# Designing a minibinder against DndE

The target was the DNA sulfur modification protein DndE, from Pseudomonadota.

Target sequence: MTIDNVRVSKQGRDQLSRLKARTGIGQWNILCRWALCISLAEEGNPRAVAGGERPIEMTWRTFGGEYADVYLAMITERCAHDGLELSPSVLSEQLHAHIHRGIGYLAGDPSIKSIDHLIQKALAVSHGDRAPT

Starting binder: MTFQEKAKKIVKDVEKELKERKDISKEKRKKLEKYLKEAKKLSKKEINFKEKIKFFLLVDFVLNF

Predicted complex (target, then binder):
């Protein structure tokens, strides 16, 4: 009933490698958790991840650590808000779509050059969210 | 367990862990304590989904950096 693994596409791995070089953050699980969260805070549904190679794979426990249940709850809450089915297959698909979208957002933002830039992005997540929905 | 109850437990656990770290500079400790204080504020009230995301990113930063 849970997600077993987090898998990252070849494109995602290449993006993470560039992000690692820019920020000095060498742990994939940290970058992927922050990518997930940045995407979860964004409006709109992420695109499904294309089929193909998955050169990065980690267990769910490695991804989420002691708070893995929290990340499961967050993706579940987002899927419910989006009107999606809360089945294991949909949750896994959506988790991976959000992670990959978040990787793209972080890798594509040249201002993200250190952990300090990442925490400032986190601090801004709810601050400017006053737009009508 | 409600989100607020879980969040308060997480804050207490992280506060203990940060107190036990003796290998960080005064400046770094003040920065981490500042972020933990922000997370603690969020744990004390009803918060929306984006604020939950903020809470966990603050906690993740304090634990890993």
């Amino acid at each position: 009933m849970t997600i077993d693994n987090v898998r990252v596409s070849k494109q995602g791995r290449d993006q993470l490698s560039r992000l690692k070089a820019r920020t000095g953050i060498g742990q994939w699980n940290i970058l992927c958790r922050w990518a997930l969260c940045i995407s979860l805070a964004e409006e709109g549904n992420p695109r499904a991840v294309a089929g193909g190679e998955r050169p990065i794979e980690m267990t769910w426990r490695t991804f989420g650590g002691e708070y893995a249940d929290v990340y499961l709850a967050m993706i579940t809450e987002r899927c419910a808000h989006d009107g999606l089915e809360l089945s294991p297959s949909v949750l896994s698909e959506q988790l991976h779509a959000h992670i990959h979208r978040g990787i793209g957002y972080l890798a594509g933002d040249p201002s993200i050059k250190s952990i300090d830039h990442l925490i400032q992005k986190a601090l801004a997540v709810s601050h400017g969210d006053r737009a009508p929905t | 367990m409600t989100f607020q109850e879980k969040a308060k437990k997480i804050v207490k656990d992280v506060e203990k862990e940060l107190k036990e770290r003796k290998d960080i500079s005064k400046e770094k400790r003040k920065k981490l304590e500042k972020y933990l204080k922000e997370a603690k504020k969020l744990s004390k009230k009803e918060i929306n989904f984006k604020e939950k995301i903020k809470f966990f990113l603050l906690v993740d930063f304090v634990l890993n950096f």

All structures here were predicted, and every judgment of binding was computed from them rather than measured.

## F49W + I53A

With F49W + I53A, the variant ranked worse than the starting design. Both positions lie in the binder's third helix. I53 had filled a hydrophobic patch formed by target C37, L40, A41 and V125, of which alanine reached only C37. Tryptophan at 49 kept target L40 and R78 but traded M74 and E77 for A41 and H81. An underfilled patch is a plausible cause, though either change could have contributed.

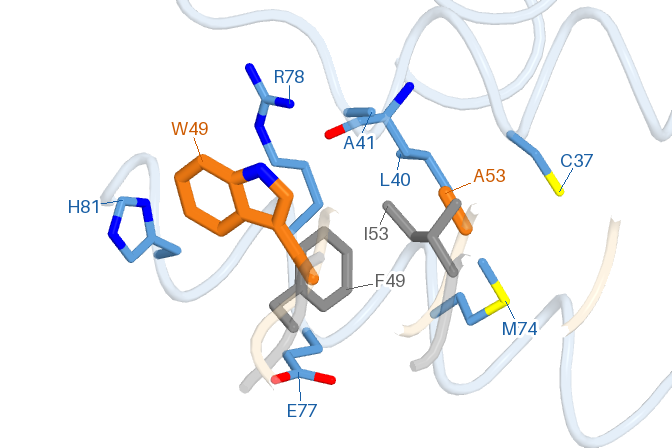
F49W + I53A near target C37, L40, M74 and R78, with old side chains in gray, new ones in orange and target residues in blue. Each close-up shows one of several predicted models, with close polar atoms joined by dashes; the text follows the consensus of the predictions, so the two can differ.

## K31N + L57K

Computed binding went down with K31N + L57K. In the binder's second helix, asparagine gave up the salt bridge from K31 to target D116. In the third, lysine touched the same target residues as L57, namely W34, C37 and A122, but brought a charge into nonpolar surroundings, where shedding water is costly. Binder I53 also lost target V125.

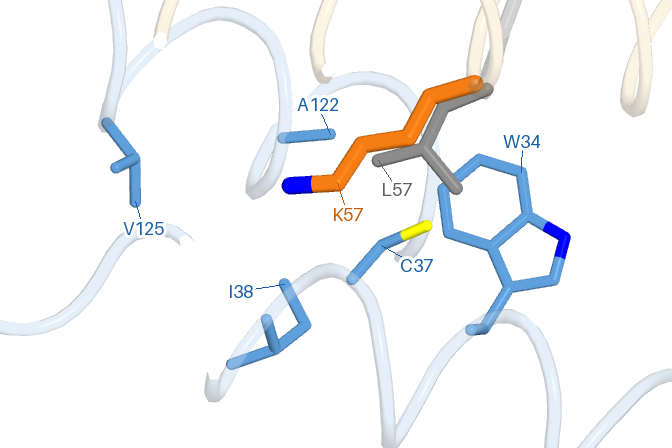
L57K beside target W34, C37 and A122.

## I10L + F49W

The I10L + F49W variant ranked far worse. Leucine in the binder's first helix lay against target Y67, as I10 had. W49 retained the phenylalanine's partners and added a hydrogen bond to the backbone of target L40, while binder I53 lost V125. These small differences hardly explain so large a drop. Both variants carrying W49 had fared poorly, which casts suspicion on the bigger ring without isolating it.

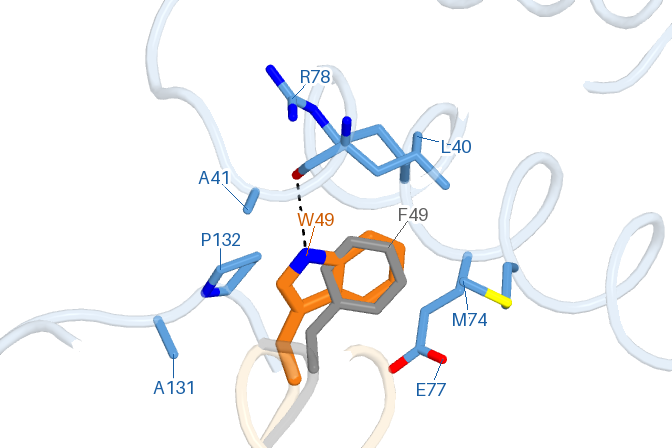
F49W among target L40, M74, E77 and R78.

## N48T + D60E

N48T + D60E was expected to enhance affinity, and this variant became the current lead. D60, in the binder's third helix, had formed a salt bridge with target R33 and a hydrogen bond to W34. Glutamate, one methylene longer, kept the bridge, lay against R33 and hydrogen-bonded to target Y71 instead. In the loop before that helix, threonine met target R130, A131 and P132, where N48 had made no lasting contact. Either change could have supplied the gain.

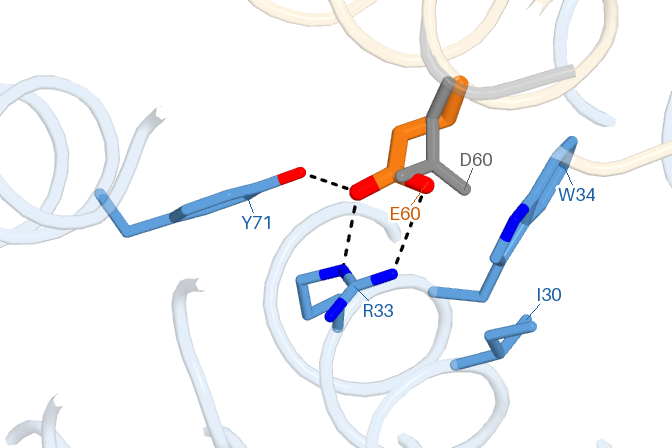
D60E with target R33, W34 and Y71.

## E60A

On its own, E60A sent computed binding sharply down. Alanine lost both the salt bridge to target R33 and the hydrogen bond to Y71, and only grazed W34. Farther away, binder Y35 and F49 lost target I119 and M74, respectively. The glutamate evidently mattered, probably as a polar anchor that helped seat the helix.

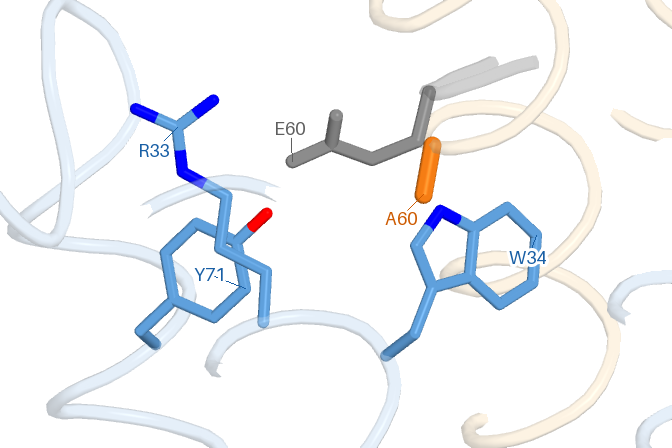
E60A facing target R33, W34 and Y71.

## T48V

T48V left the ranking essentially unchanged, so threonine stayed. Valine has a similar shape but no hydroxyl, and the binder loop no longer held target R130, A131 and P132. Since losing those contacts cost so little, D60E was probably the main source of the earlier gain.

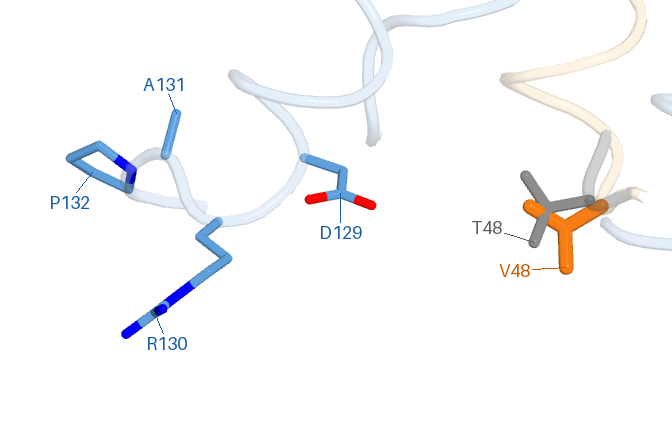
T48V near target R130, A131 and P132.

## E51I

The E51I change was expected to reduce affinity. Near the start of the binder's third helix, E51 and its neighbor K50 both lost target S126, while binder L58 picked up I119 and L123. Those S126 contacts had also vanished harmlessly with T48V, so they explain little. Isoleucine may simply be a poor fit for a position that leaves it without a target partner.

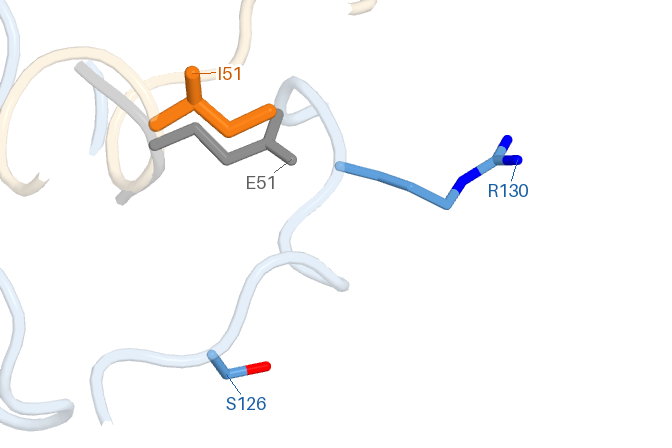
E51I beside target S126 and R130.

## K52Q + L63H

Together, K52Q + L63H ranked worse than the current lead. Neutral glutamine replaced the salt bridge from binder K52 to target E77 with a glancing contact. At the far end of the same helix, histidine exchanged the leucine's contact with target Y67 for a hydrogen bond to E66. That bond apparently did not repay the lost charge pair and nonpolar contact, whose separate costs are unknown.

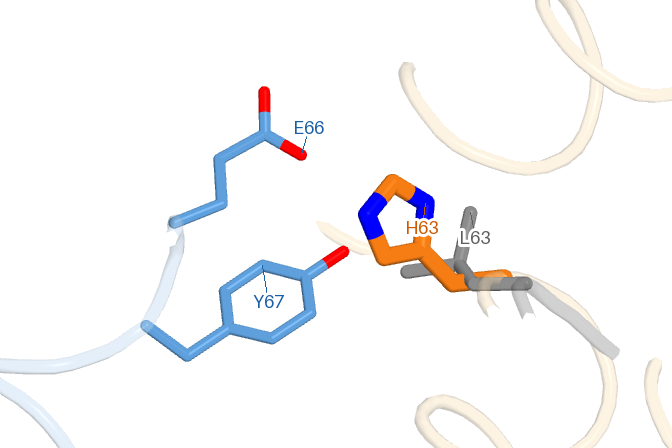
L63H next to target E66 and Y67.

## F56W

Computed binding went up with F56W, which joined the current lead. Midway along the binder's third helix, F56 had rested on target V70 and M74. Tryptophan kept both, extended to Y67 and Y71, and hydrogen-bonded to Y71. Binder F65 also gained target W34. Fuller coverage of this aromatic and aliphatic surface is the likely reason for the improvement.

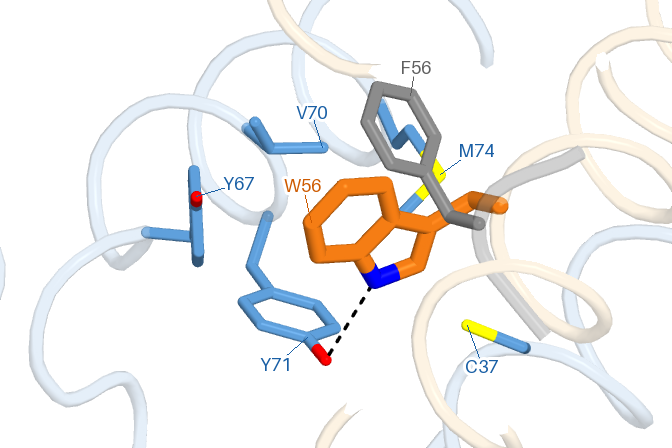
F56W against target Y67, V70, Y71 and M74.

## Y35A + L57W

A large fall in computed binding followed Y35A + L57W. In the binder's second helix, alanine retained only a trace of the tyrosine's contact with target I119. W57 kept the leucine's partners and spread to target I38, K121 and V125, but binder F49, I53 and E60 lost L40, V125 and W34, respectively. The bulky ring may have crowded the helix out of position, although removing Y35 could also have been costly.

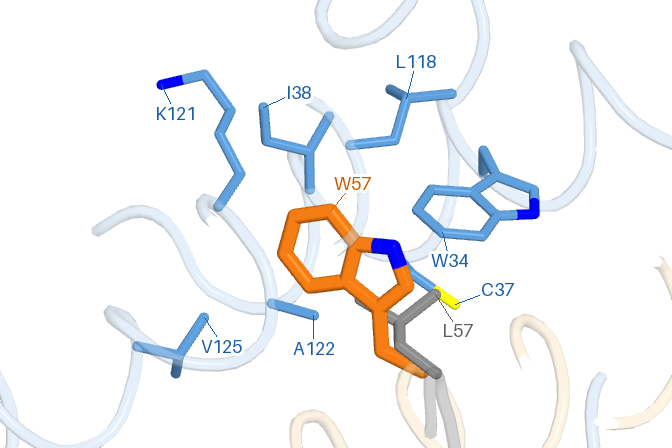
L57W among target W34, C37, I38, K121, A122 and V125.

## L57I

The L57I variant ranked worse. Isoleucine still met target W34, C37 and A122 and added I119 and L123, but binder I53 lost V125 and F65 lost I25. Because the two side chains have the same volume, this points to shape. Every replacement of L57 had come with the loss of the contact between binder I53 and target V125, suggesting that leucine lets its neighbor settle properly.

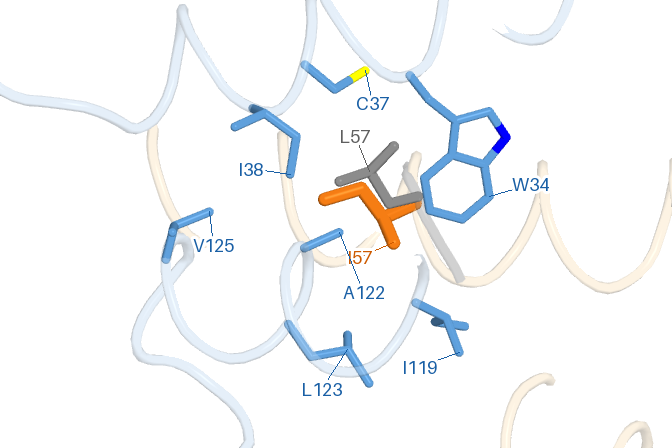
L57I with target W34, C37, I119, A122 and L123.

## K54Q

K54Q made no appreciable difference to computed binding and was not kept. K54, in the binder's third helix, had touched target L123 and V125 and hydrogen-bonded to the L123 backbone. Glutamine preserved that bond and the V125 contact, adding hydrogen bonds to S126 and the A122 backbone. A long polar side chain seemed sufficient here, with or without a charge.

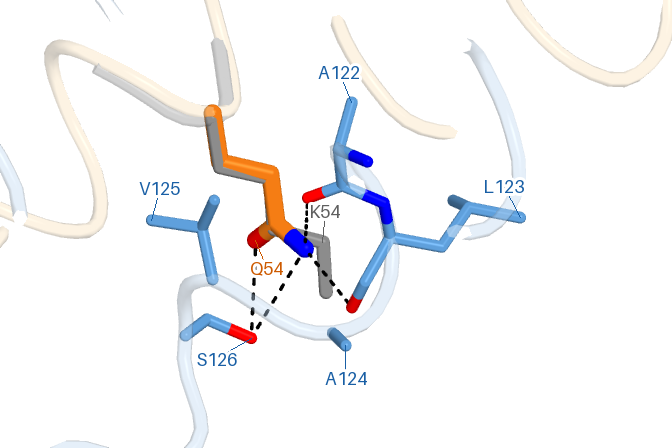
K54Q alongside target A122, L123, V125 and S126.

## K50E + E60K

K50E + E60K was expected to reduce affinity greatly. Both changes reversed a charge in the binder's third helix. K60 remained against target R33 and W34, but set a positive charge by the arginine and lost the salt bridge and the Y71 hydrogen bond. E50 lost target D129, itself acidic, and only brushed S126. Binder D13 and E17 also ended up near the like charge of target E66. Given E60A, position 60 could account for much of the drop.

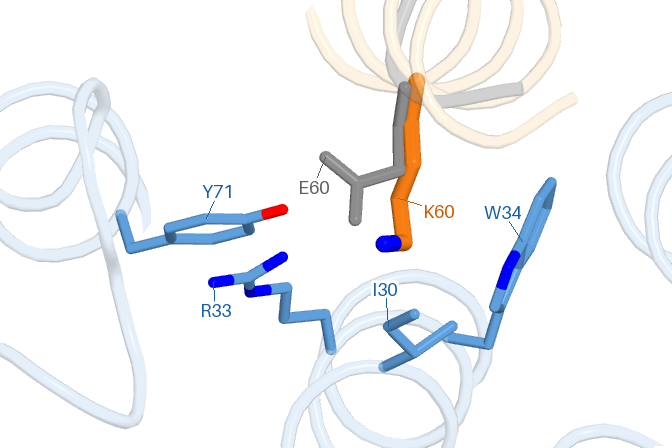
E60K facing target R33, W34 and Y71.

## E51A + I53V

Computed binding declined with E51A + I53V. Binder I53 had reached target C37, L40, M74 and V125, whereas valine, just one carbon smaller, retained only C37. Alanine at 51 swapped a faint contact with target S126 for one with H127, which binder L42 also reached. The retreat at 53 echoed I53A and suggests the patch needs isoleucine's length, though neither substitution was tested alone.

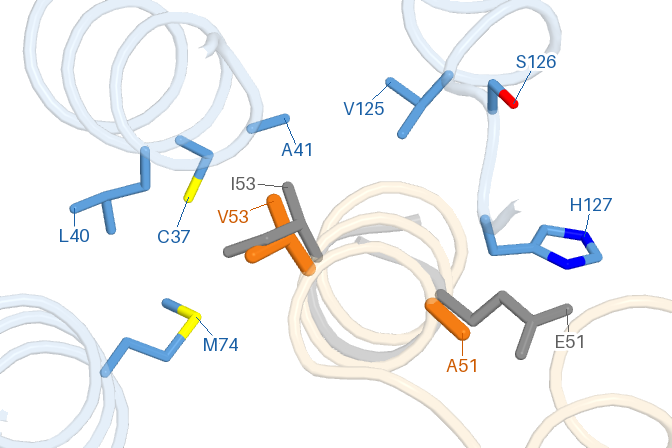
I53V + E51A near target C37, L40, M74, V125 and H127.

## Y35W + L58I

With Y35W + L58I, the design ranked below the current lead. Tryptophan in the binder's second helix kept target I119 and added L123, while position 58 in the third helix went from grazing both to grazing only I119. Binder F61 and F65 both lost target W34, so the extra coverage may have come at the expense of the binder's C-terminal contacts.

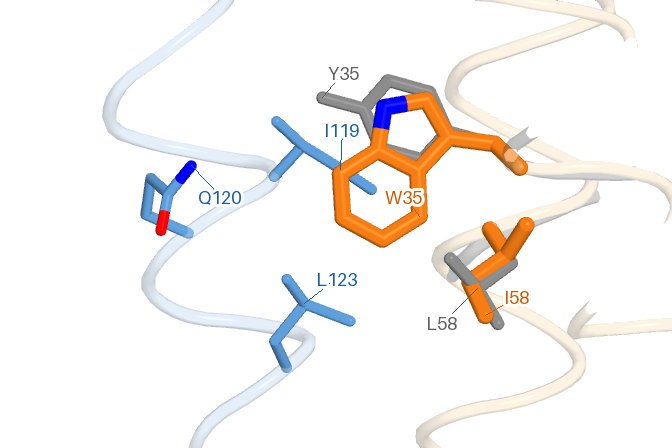
Y35W + L58I beside target I119, Q120 and L123.

## L58I + E60D

L58I + E60D lowered computed binding. Binder I58 now rested on target L123, which leucine had only skimmed. Aspartate kept the salt bridge to target R33 but hydrogen-bonded to W34 in place of Y71, as in the starting design, and binder F65 lost W34. This fits a preference for glutamate's reach, although L58I, present in the previous variant too, may share responsibility.

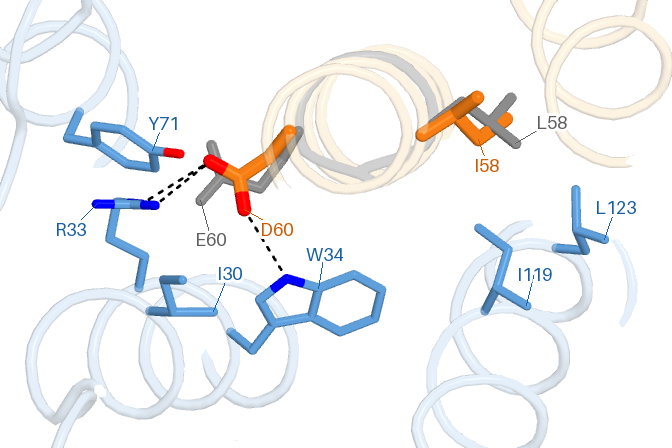
L58I + E60D with target R33, W34, Y71, I119 and L123.

## K52R + E60N

The variant carrying K52R + E60N ranked far worse. Arginine preserved the salt bridge from binder position 52 to target E77. Asparagine at 60 still hydrogen-bonded to target Y71 but lost R33 and W34. The missing charge pair with R33 is the likelier cause, and the hydrogen bond alone seemed unable to replace it.

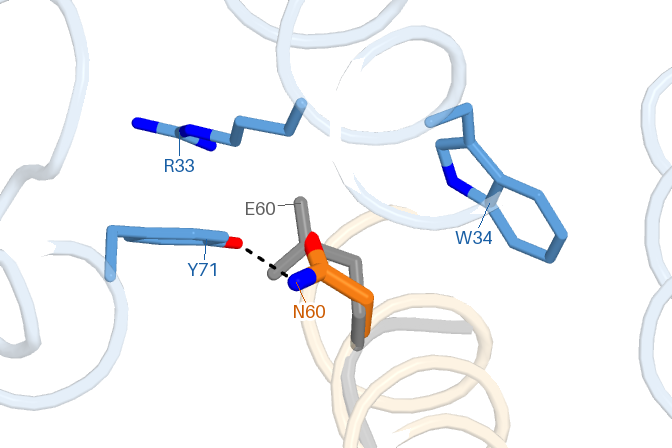
E60N near target R33, W34 and Y71.

## E51D + E60M

Predicted affinity dropped steeply with E51D + E60M. Methionine at binder position 60 touched target R33, W34 and Y71, but without the glutamate's salt bridge or hydrogen bond. Binder I53 lost target V125, and F65 lost W34. A new hydrogen bond from binder D51 to target S126 and a salt bridge from binder K6 to target D69 did not compensate. Every variant lacking an acid at 60 had fallen far, implying that filling the space was not enough.

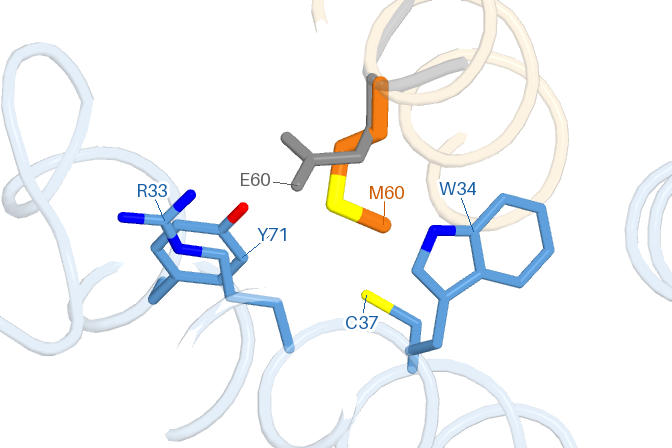
E60M among target R33, W34, C37 and Y71.

## E17K + W56M

E17K + W56M ranked better and became the current lead. In the binder's first helix, E17 had made no persistent contact, whereas lysine formed a salt bridge with target E66. On that helix, K6 also gained target V70, and D13 hydrogen-bonded to Y67, though it sat near the like charge of E66. Methionine at 56 lost the hydrogen bond to target Y71 but still covered Y67, V70, Y71 and M74, so coverage may matter more there than an aromatic ring. The new charge pair is an appealing explanation, but neither change was isolated.

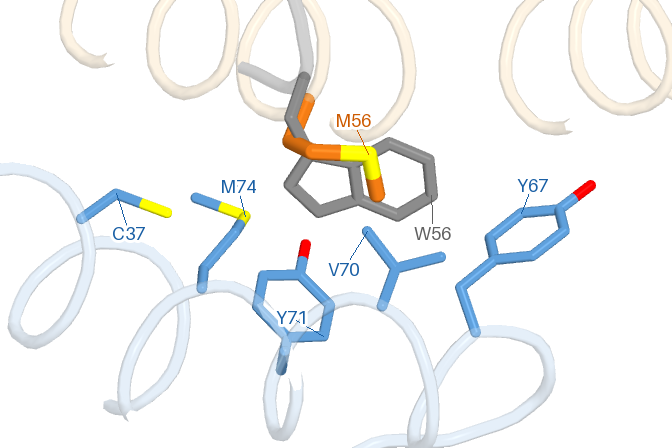
W56M against target Y67, V70, Y71 and M74.

## The final design

That variant was the best overall. It carried E17K + N48T + F56M + D60E relative to the start, ranked far better, and had a confidently predicted interface.

Final binder: MTFQEKAKKIVKDVEKKLKERKDISKEKRKKLEKYLKEAKKLSKKEITFKEKIKFMLLVEFVLNF

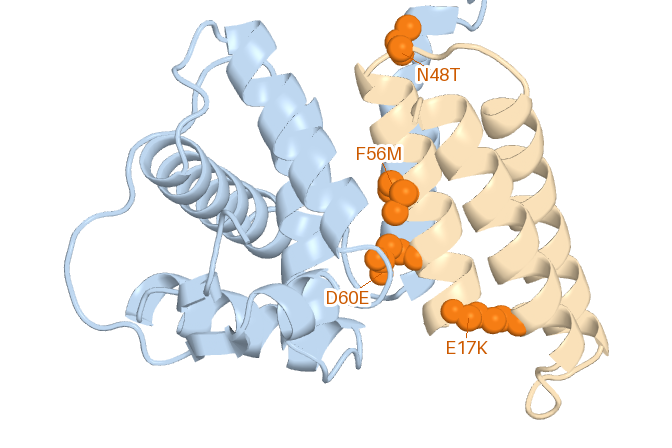
The final complex, with the target in pale blue, the binder in pale orange and side chains that differ from the start as orange spheres.

## What DndE wants from a binder

The predictions favor a helix with a closely fitted hydrophobic face and an acid at binder position 60 to pair with target R33. Glutamate, which also reaches target Y71, looks preferable to aspartate. Neutral or positive side chains there are the clearest thing to avoid.

Along that face, the models favor leucine at 57 against target W34, C37 and A122, and isoleucine at 53 against C37, L40 and V125. Position 56 suits a large hydrophobic residue, methionine or tryptophan, spanning target Y67, V70, Y71 and M74. Phenylalanine appears the safer choice at 49, and binder Y35, F61, L63 and F65 supply further nonpolar contacts. Shrinking 53, reshaping 57, or putting tryptophan at 35 or 49 accompanied lower computed binding, even when new contacts appeared.

Around the edge, the favored design pairs binder lysines 17, 31 and 52 with target E66, D116 and E77, respectively, though none was tested alone. Positions 48 and 54 each tolerated a similar side chain, whereas isoleucine at 51 is best avoided.